Side-chain replacements in a minibinder for a Ligilactobacillus thioredoxin-like protein

Target sequence: MLSLFIGGTTIKADSHGETVTNITVAQYQQNIAKTIPVTPTQVVNKLHAGDTFVLYLGFPDCPYCRRFSPTLAEFMAETNVPVYYLDISQITQQVYQDNDLKDFFTKIDFQGTPTVVLLKHGKRIHSYVGSETPLAALQTLTKYKY

Starting binder sequence: QKLKKYKFKDNKGYHIFFTEKGVRITAFQLSKGKYEMKIIYNGKEKKKEAKTKEELEKLVNEALKKQ

Backbone model:
Amino acid sequence: MLSLFIGGTTIKADSHGETVTNITVAQYQQNIAKTIPVTPTQVVNKLHAGDTFVLYLGFPDCPYCRRFSPTLAEFMAETNVPVYYLDISQITQQVYQDNDLKDFFTKIDFQGTPTVVLLKHGKRIHSYVGSETPLAALQTLTKYKY
Amino acid sequence: QKLKKYKFKDNKGYHIFFTEKGVRITAFQLSKGKYEMKIIYNGKEKKKEAKTKEELEKLVNEALKKQ
Repeated sequence: MLSLFIGGTTIKADSHGETVTNITVAQYQQNIAKTIPVTPTQVVNKLHAGDTFVLYLGFPDCPYCRRFSPTLAEFMAETNVPVYYLDISQITQQVYQDNDLKDFFTKIDFQGTPTVVLLKHGKRIHSYVGSETPLAALQTLTKYKY
Repeated sequence: QKLKKYKFKDNKGYHIFFTEKGVRITAFQLSKGKYEMKIIYNGKEKKKEAKTKEELEKLVNEALKKQ
């Protein structure tokens, strides 16, 4: 629902960041619909197995993730690159105590969301941080075997 | 463990840190001259505002040291 979902919010947008994007949570979910959702355990397992994979880290309430999502959708529509999705809002305090998960975030030098990272042989090969990541940068990922 | 001092970089989107205690710290630019740090723990959120990226960096680095 638009800015009037709950009512009580004035039509005027708060200048403190509520105008980062007009892309709604529902539109975000559509834009990432082709991603392959993964759990933290599945990410750690893929890393330990040495898989070559592209991982998107984000979450629906992140306005920069919503702003980025059309670019990710276009990349997935134009290519056959599988994009795995780790919704970081699901990482609870208890889950974050897992040492393998902490090690994963350290290895990719996780700086925030949205982030797209290419992992290969247990190492970060490429990292694209921020909503301004251009489609052309993502398209270089087609050069790898998945 | 935090080893590097946080430096804000434009166009990076949401900056997110997880501390040893599982506290999530986010930092971002709202608009020109308006920056915000959030501290999120157990679904509760606290905010601090800054007028420059240097002030934001100070807030984040202080928060990372406390966690």

The target is a thioredoxin-like fold domain-containing protein from Ligilactobacillus, and the binder has 67 residues. At the site, binder Tyr14 and Ile16 pair their backbones with target Thr113 and Gln111, while their side chains lie on a surface that includes target Phe59, Cys62, Ile88 and Phe110. Binder Phe28 meets target Tyr64, binder Phe18 meets target Tyr96, and binder Glu20 forms a salt bridge with target Lys102.

All structures and effects on binding described here are computed predictions, not laboratory measurements. Each variant is made from and compared with the baseline, the best design up to that point.

1. Q: Is G13Y predicted to be beneficial, detrimental, or neutral? A: Neutral. Gly13, in a binder loop, only grazes target Tyr64, Thr113 and Gly130. Tyrosine hydrogen-bonds to target Gln111 and lies against Gln111, Gly112 and Val129. The added contact brings no clear gain, and the starting design remains the baseline.

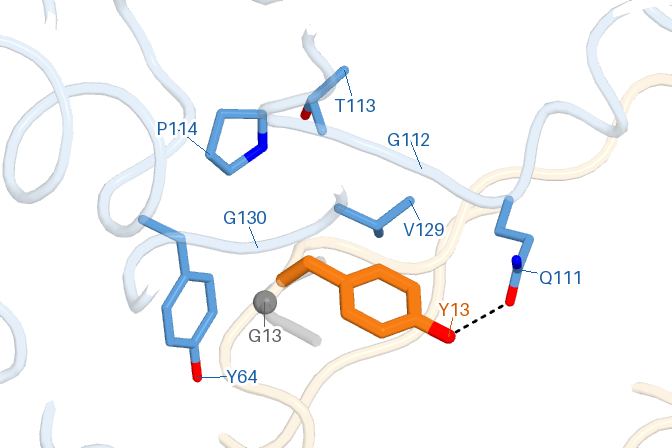
G13Y is shown near target Gln111, Gly112 and Val129, with the old residue in gray, the new side chain in orange and target residues in blue. In every panel, a dashed line is a polar contact in that particular model; the discussion ignores those that don't recur across predictions.

2. Q: Which direction does predicted binding move with H15E? A: Nowhere; it stays about level. His15, on the binder's first strand, makes only faint contact with target Gln111 and Gly112, and glutamate does the same. The side chain seems peripheral enough to tolerate a negative charge. His15 stays.

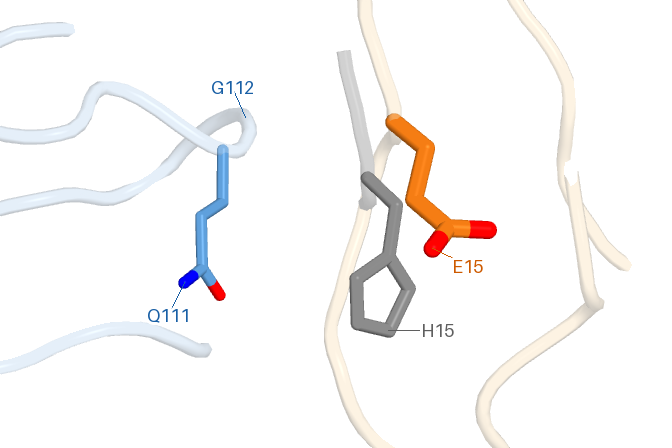
H15E is shown beside target Gln111 and Gly112.

3. Q: Does the F17D variant hold on to the target more tightly? A: Seemingly not; its predicted grip loosens. Phe17, on the binder's first strand, has no consistent target contact, yet the aspartate variant cannot be placed reliably on the target. The cause may lie within the binder, since aspartate is charged and a poor strand former. Phe17 is kept.

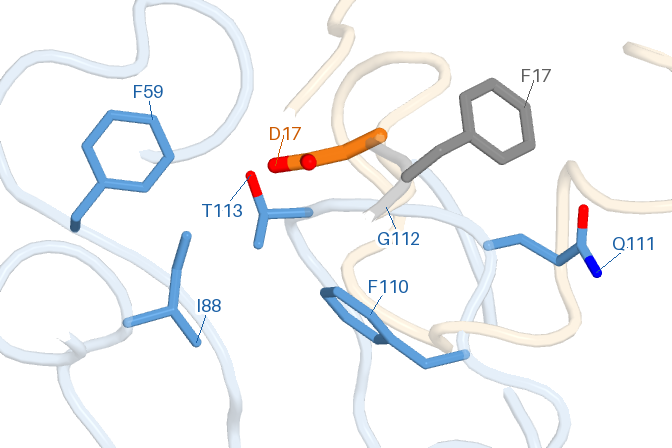
F17D is laid onto the earlier design's pose, near target Phe110, Gln111 and Gly112.

4. Q: What is the expected binding outcome of L30P? A: Probably unchanged binding. Leu30, on the binder's second strand, has no lasting contact with the target, and proline just brushes target Val20. Elsewhere, binder Phe18 reaches target Phe105 and binder Arg24 meets target Tyr96. Proline often disrupts strands but appears tolerated here. The baseline is unchanged.

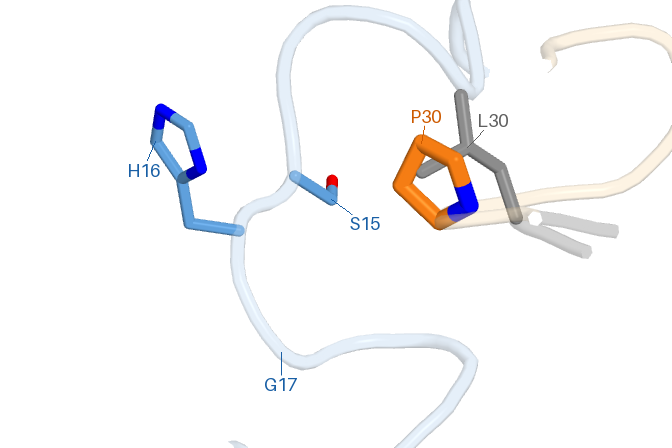
L30P is shown with target Ser15, His16 and Gly17.

5. Q: Choose one label for the predicted effect of F17L: beneficial, detrimental, or neutral. A: Neutral. Neither phenylalanine nor leucine engages the target steadily from this strand position. Read alongside F17D, this suggests that a hydrophobic residue here supports the binder's own structure and need not be aromatic. The replacement is not carried forward.

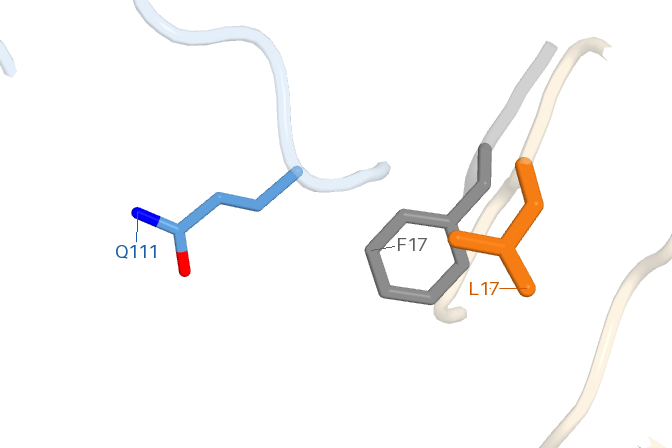
F17L is shown near target Gln111.

6. Q: Which way does modelled binding move with E20L? A: It stays roughly flat. In a binder loop, Glu20 has a salt bridge with target Lys102 and a backbone hydrogen bond to target Gln97, whereas leucine only skims target Tyr96 and Lys102. The binder shifts, and its Tyr14 and Gln29 lose their contacts with target Tyr64. In exchange, binder Arg24 and Lys32 hydrogen-bond to the backbones of target Ser89 and Glu18, and binder Phe28 meets target Pro63. Gains may offset losses, and Glu20 stays.

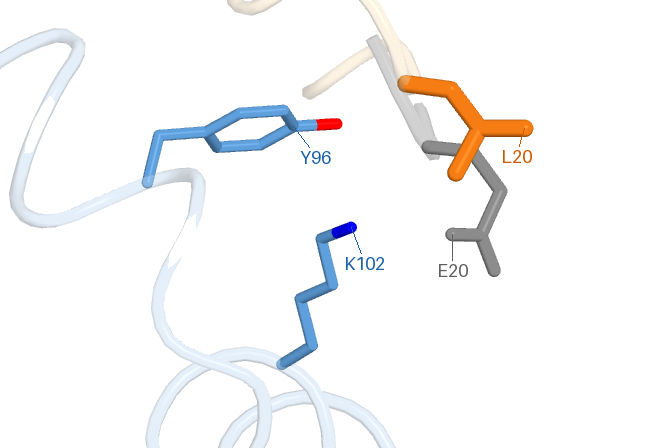
E20L is shown beside target Tyr96 and Lys102.

7. Q: Does the Y14I variant grip the target more tightly? A: Seemingly yes, and the predicted gain is large. In its binder loop, Tyr14 spreads across target Phe59, Cys62, Pro63 and Tyr64. Isoleucine rests on target Cys62 and keeps the backbone pairing with target Thr113. Binder Phe18 and Phe28 now reach target Phe105 and Pro63, respectively, and the backbone of binder Leu30 hydrogen-bonds to target Thr19. A compact, branched hydrophobic group may fit this spot better, letting its neighbors settle. This variant becomes the baseline.

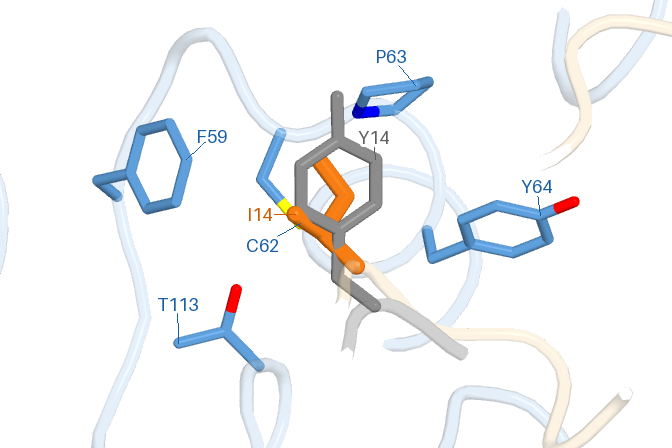
Y14I is shown among target Phe59, Cys62, Pro63, Tyr64 and Thr113.

8. Q: What binding outcome is expected from I16L? A: Probably diminished binding. Ile16, on the binder's first strand, nestles against target Ile88, Phe110, Gly112 and Thr113. Leucine retains the first two contacts and the backbone pairing with target Gln111, but loses Gly112 and Thr113. The binder also moves, bringing its Ser31 onto target Glu18 and breaking its Leu30 hydrogen bond to target Thr19. The two side chains are isomers, so the branch point likely matters. Ile16 stays.

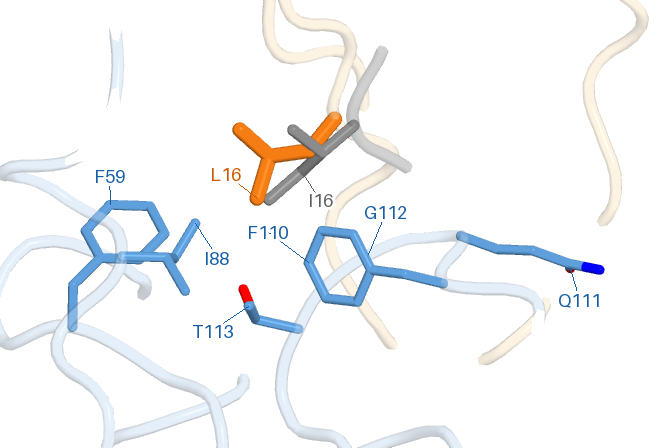
I16L is shown with target Ile88, Phe110, Gly112 and Thr113.

9. Q: Is the computed effect of G22K beneficial, detrimental, or neutral? A: Detrimental. Gly22, on the binder's second strand, lightly touches target Gln93 and Gln97. Lysine lies against target Gln93 and Tyr96, while binder Tyr41 loses its contact with Gln93. A long side chain may crowd this helical part of the target or strain a backbone shape that suits glycine. Gly22 is retained.

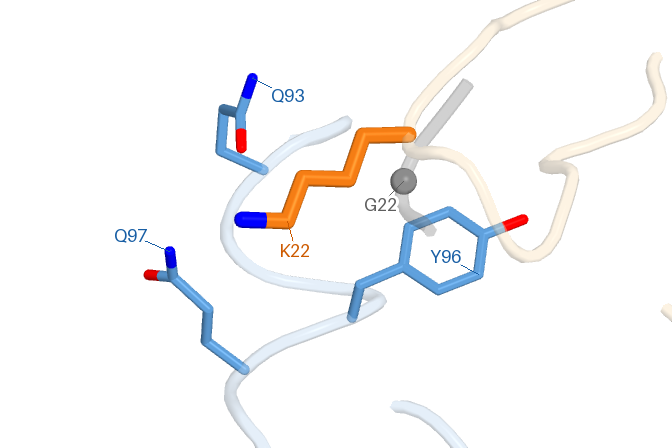
G22K is shown next to target Gln93, Tyr96 and Gln97.

10. Q: In which direction does G13S move predicted binding? A: Downward. Serine keeps glycine's faint contacts with target Tyr64, Thr113 and Pro114 and adds equally faint ones with Val129 and Gly130. Binder Asn11 gains backbone hydrogen bonds to target Tyr64 and Arg67, but binder Lys12 comes off target Tyr64 and binder Phe18 leaves target Phe105. The serine hydroxyl finds no hydrogen-bond partner on the target, which may be costly in these partly nonpolar surroundings. The baseline stands.

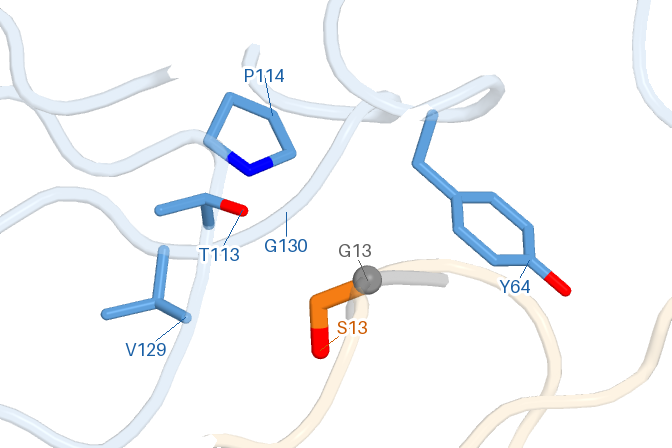
G13S is shown among target Tyr64, Thr113, Pro114, Val129 and Gly130.

11. Q: Does the F28V variant hold the target more firmly? A: Seemingly yes; its modelled grip tightens. Phe28, on the binder's second strand, covers target Pro63 and Tyr64. Valine keeps only Tyr64, and binder Leu30 loses its hydrogen bond to target Thr19. The contacts do not explain the gain, though valine's preference for strands may contribute. The baseline is now Y14I/F28V.

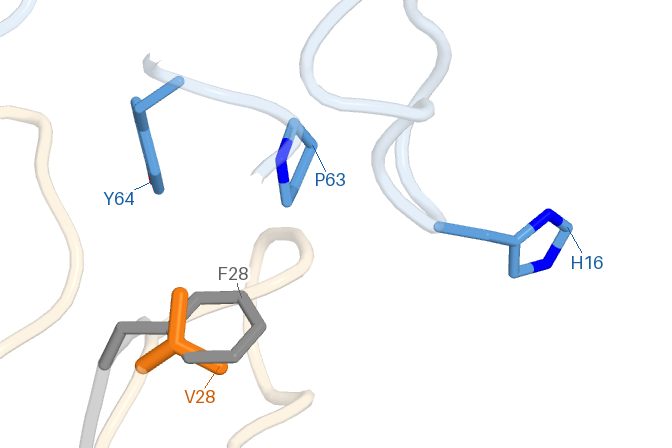
F28V is shown with target His16, Pro63 and Tyr64.

12. Q: What is the expected binding outcome of I16G? A: Probably greatly diminished binding. Glycine removes the side chain that fills the space among target Ile88, Phe110, Gly112 and Thr113, and no dependable bound arrangement emerges. Lost hydrophobic packing and a more flexible strand are both plausible causes. Ile16 is kept.

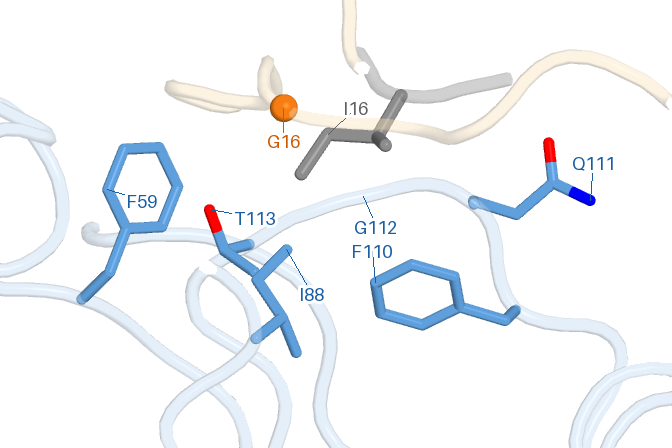
I16G is shown with target Phe59, Ile88, Phe110 and Thr113.

13. Q: Which label fits the prediction for I16L on the Y14I/F28V baseline: beneficial, detrimental, or neutral? A: Detrimental. Leucine again keeps target Ile88, Phe110 and the Gln111 backbone pairing while giving up Gly112 and Thr113. The same loss in a second background strengthens the inference that this site prefers isoleucine's shape. The baseline does not change.

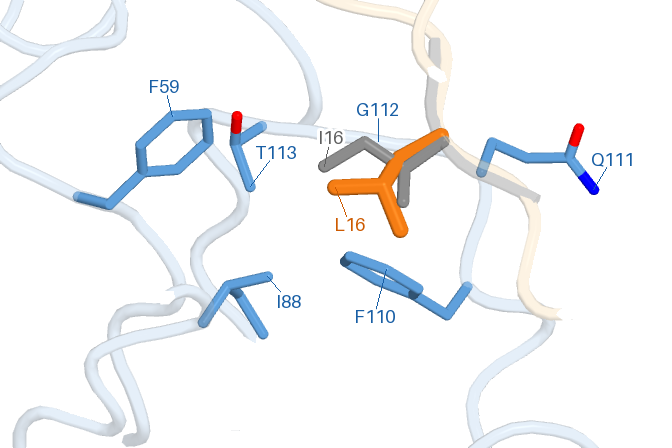
I16L is shown beside target Ile88, Phe110, Gln111, Gly112 and Thr113.

14. Q: Which direction does computed binding move with G13A? A: Upward. Like serine, alanine extends glycine's light contacts to target Val129 and Gly130. Binder Lys12 loses a hydrogen bond to target Ser131, although their backbones are paired in this variant. A methyl group may steady the loop without serine's unpartnered hydroxyl or tyrosine's bulk, but those replacements are judged on different baselines, so the comparison is tentative. G13A joins the baseline.

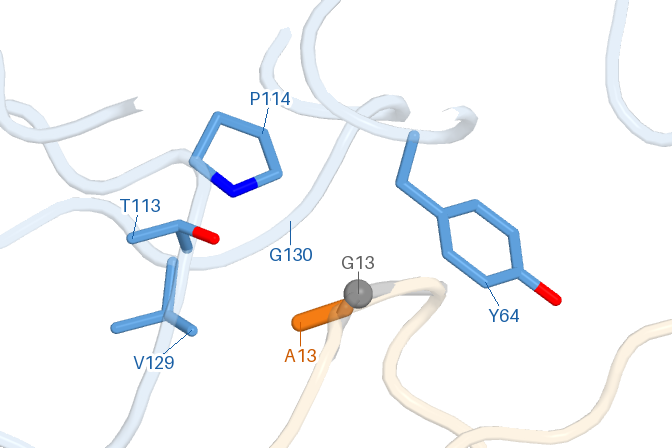
G13A is shown among target Tyr64, Thr113, Pro114, Val129 and Gly130.

15. Q: Does the G22M variant hold on to the target more tightly? A: Seemingly not; its predicted grip loosens sharply. Binder Gly22 only grazes target Gln93, Tyr96 and Gln97. Methionine presses on Gln93 and Gln97 and adds a backbone hydrogen bond to Gln93. As with lysine, more contact accompanies a poorer result, which suggests that glycine's small size or backbone freedom matters here. Gly22 stays.

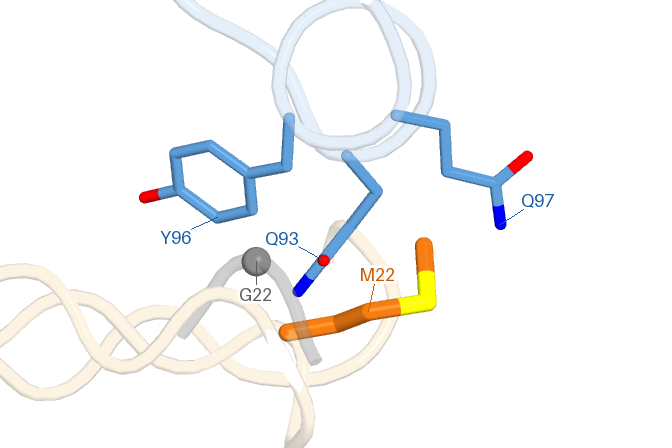
G22M is shown next to target Gln93, Tyr96 and Gln97.

16. Q: What binding outcome is expected from E20H? A: Probably unchanged binding. Histidine gives up the salt bridge between binder Glu20 and target Lys102 and merely brushes target Tyr96. Together with E20L, this suggests that the bridge adds little, perhaps because water competes for both charges. The baseline keeps Glu20.

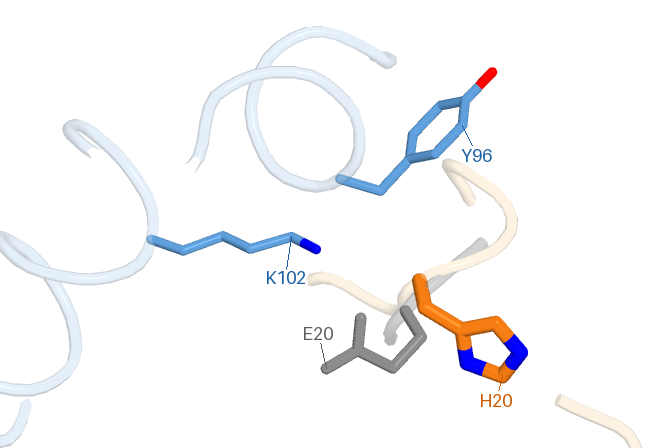
E20H is shown beside target Tyr96 and Lys102.

The best design overall is G13A/Y14I/F28V. It is predicted to bind far better than the start, and its interface is modelled with confidence.

Final binder sequence: QKLKKYKFKDNKAIHIFFTEKGVRITAVQLSKGKYEMKIIYNGKEKKKEAKTKEELEKLVNEALKKQ

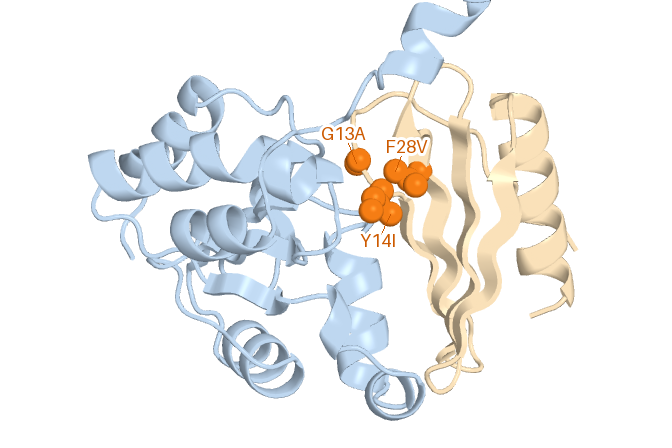
The whole final complex is shown with the target in pale blue, the binder in pale orange and the G13A/Y14I/F28V side chains as orange spheres.

The predictions favor a binder whose positions 14 and 16 pair backbones with target Thr113 and Gln111 and carry compact, branched hydrophobic side chains. Binder Ile14 sits on target Phe59 and Cys62, and binder Ile16 on target Phe110, Gly112 and Thr113. Alanine is favored at binder position 13, and valine at position 28 against target Tyr64. Binder Phe18 lies among target Ile91, Tyr96, Phe105 and Phe110, and binder Lys12, Arg24, Gln29, Ser31 and Tyr41 add further contacts, though no variant tests these residues.

Binder positions 15, 20 and 30 tolerate the replacements tried. The predictions argue against serine at 13, leucine or glycine at 16, aspartate in place of a hydrophobic residue at 17, and long side chains in place of Gly22, even when they touch more of the target.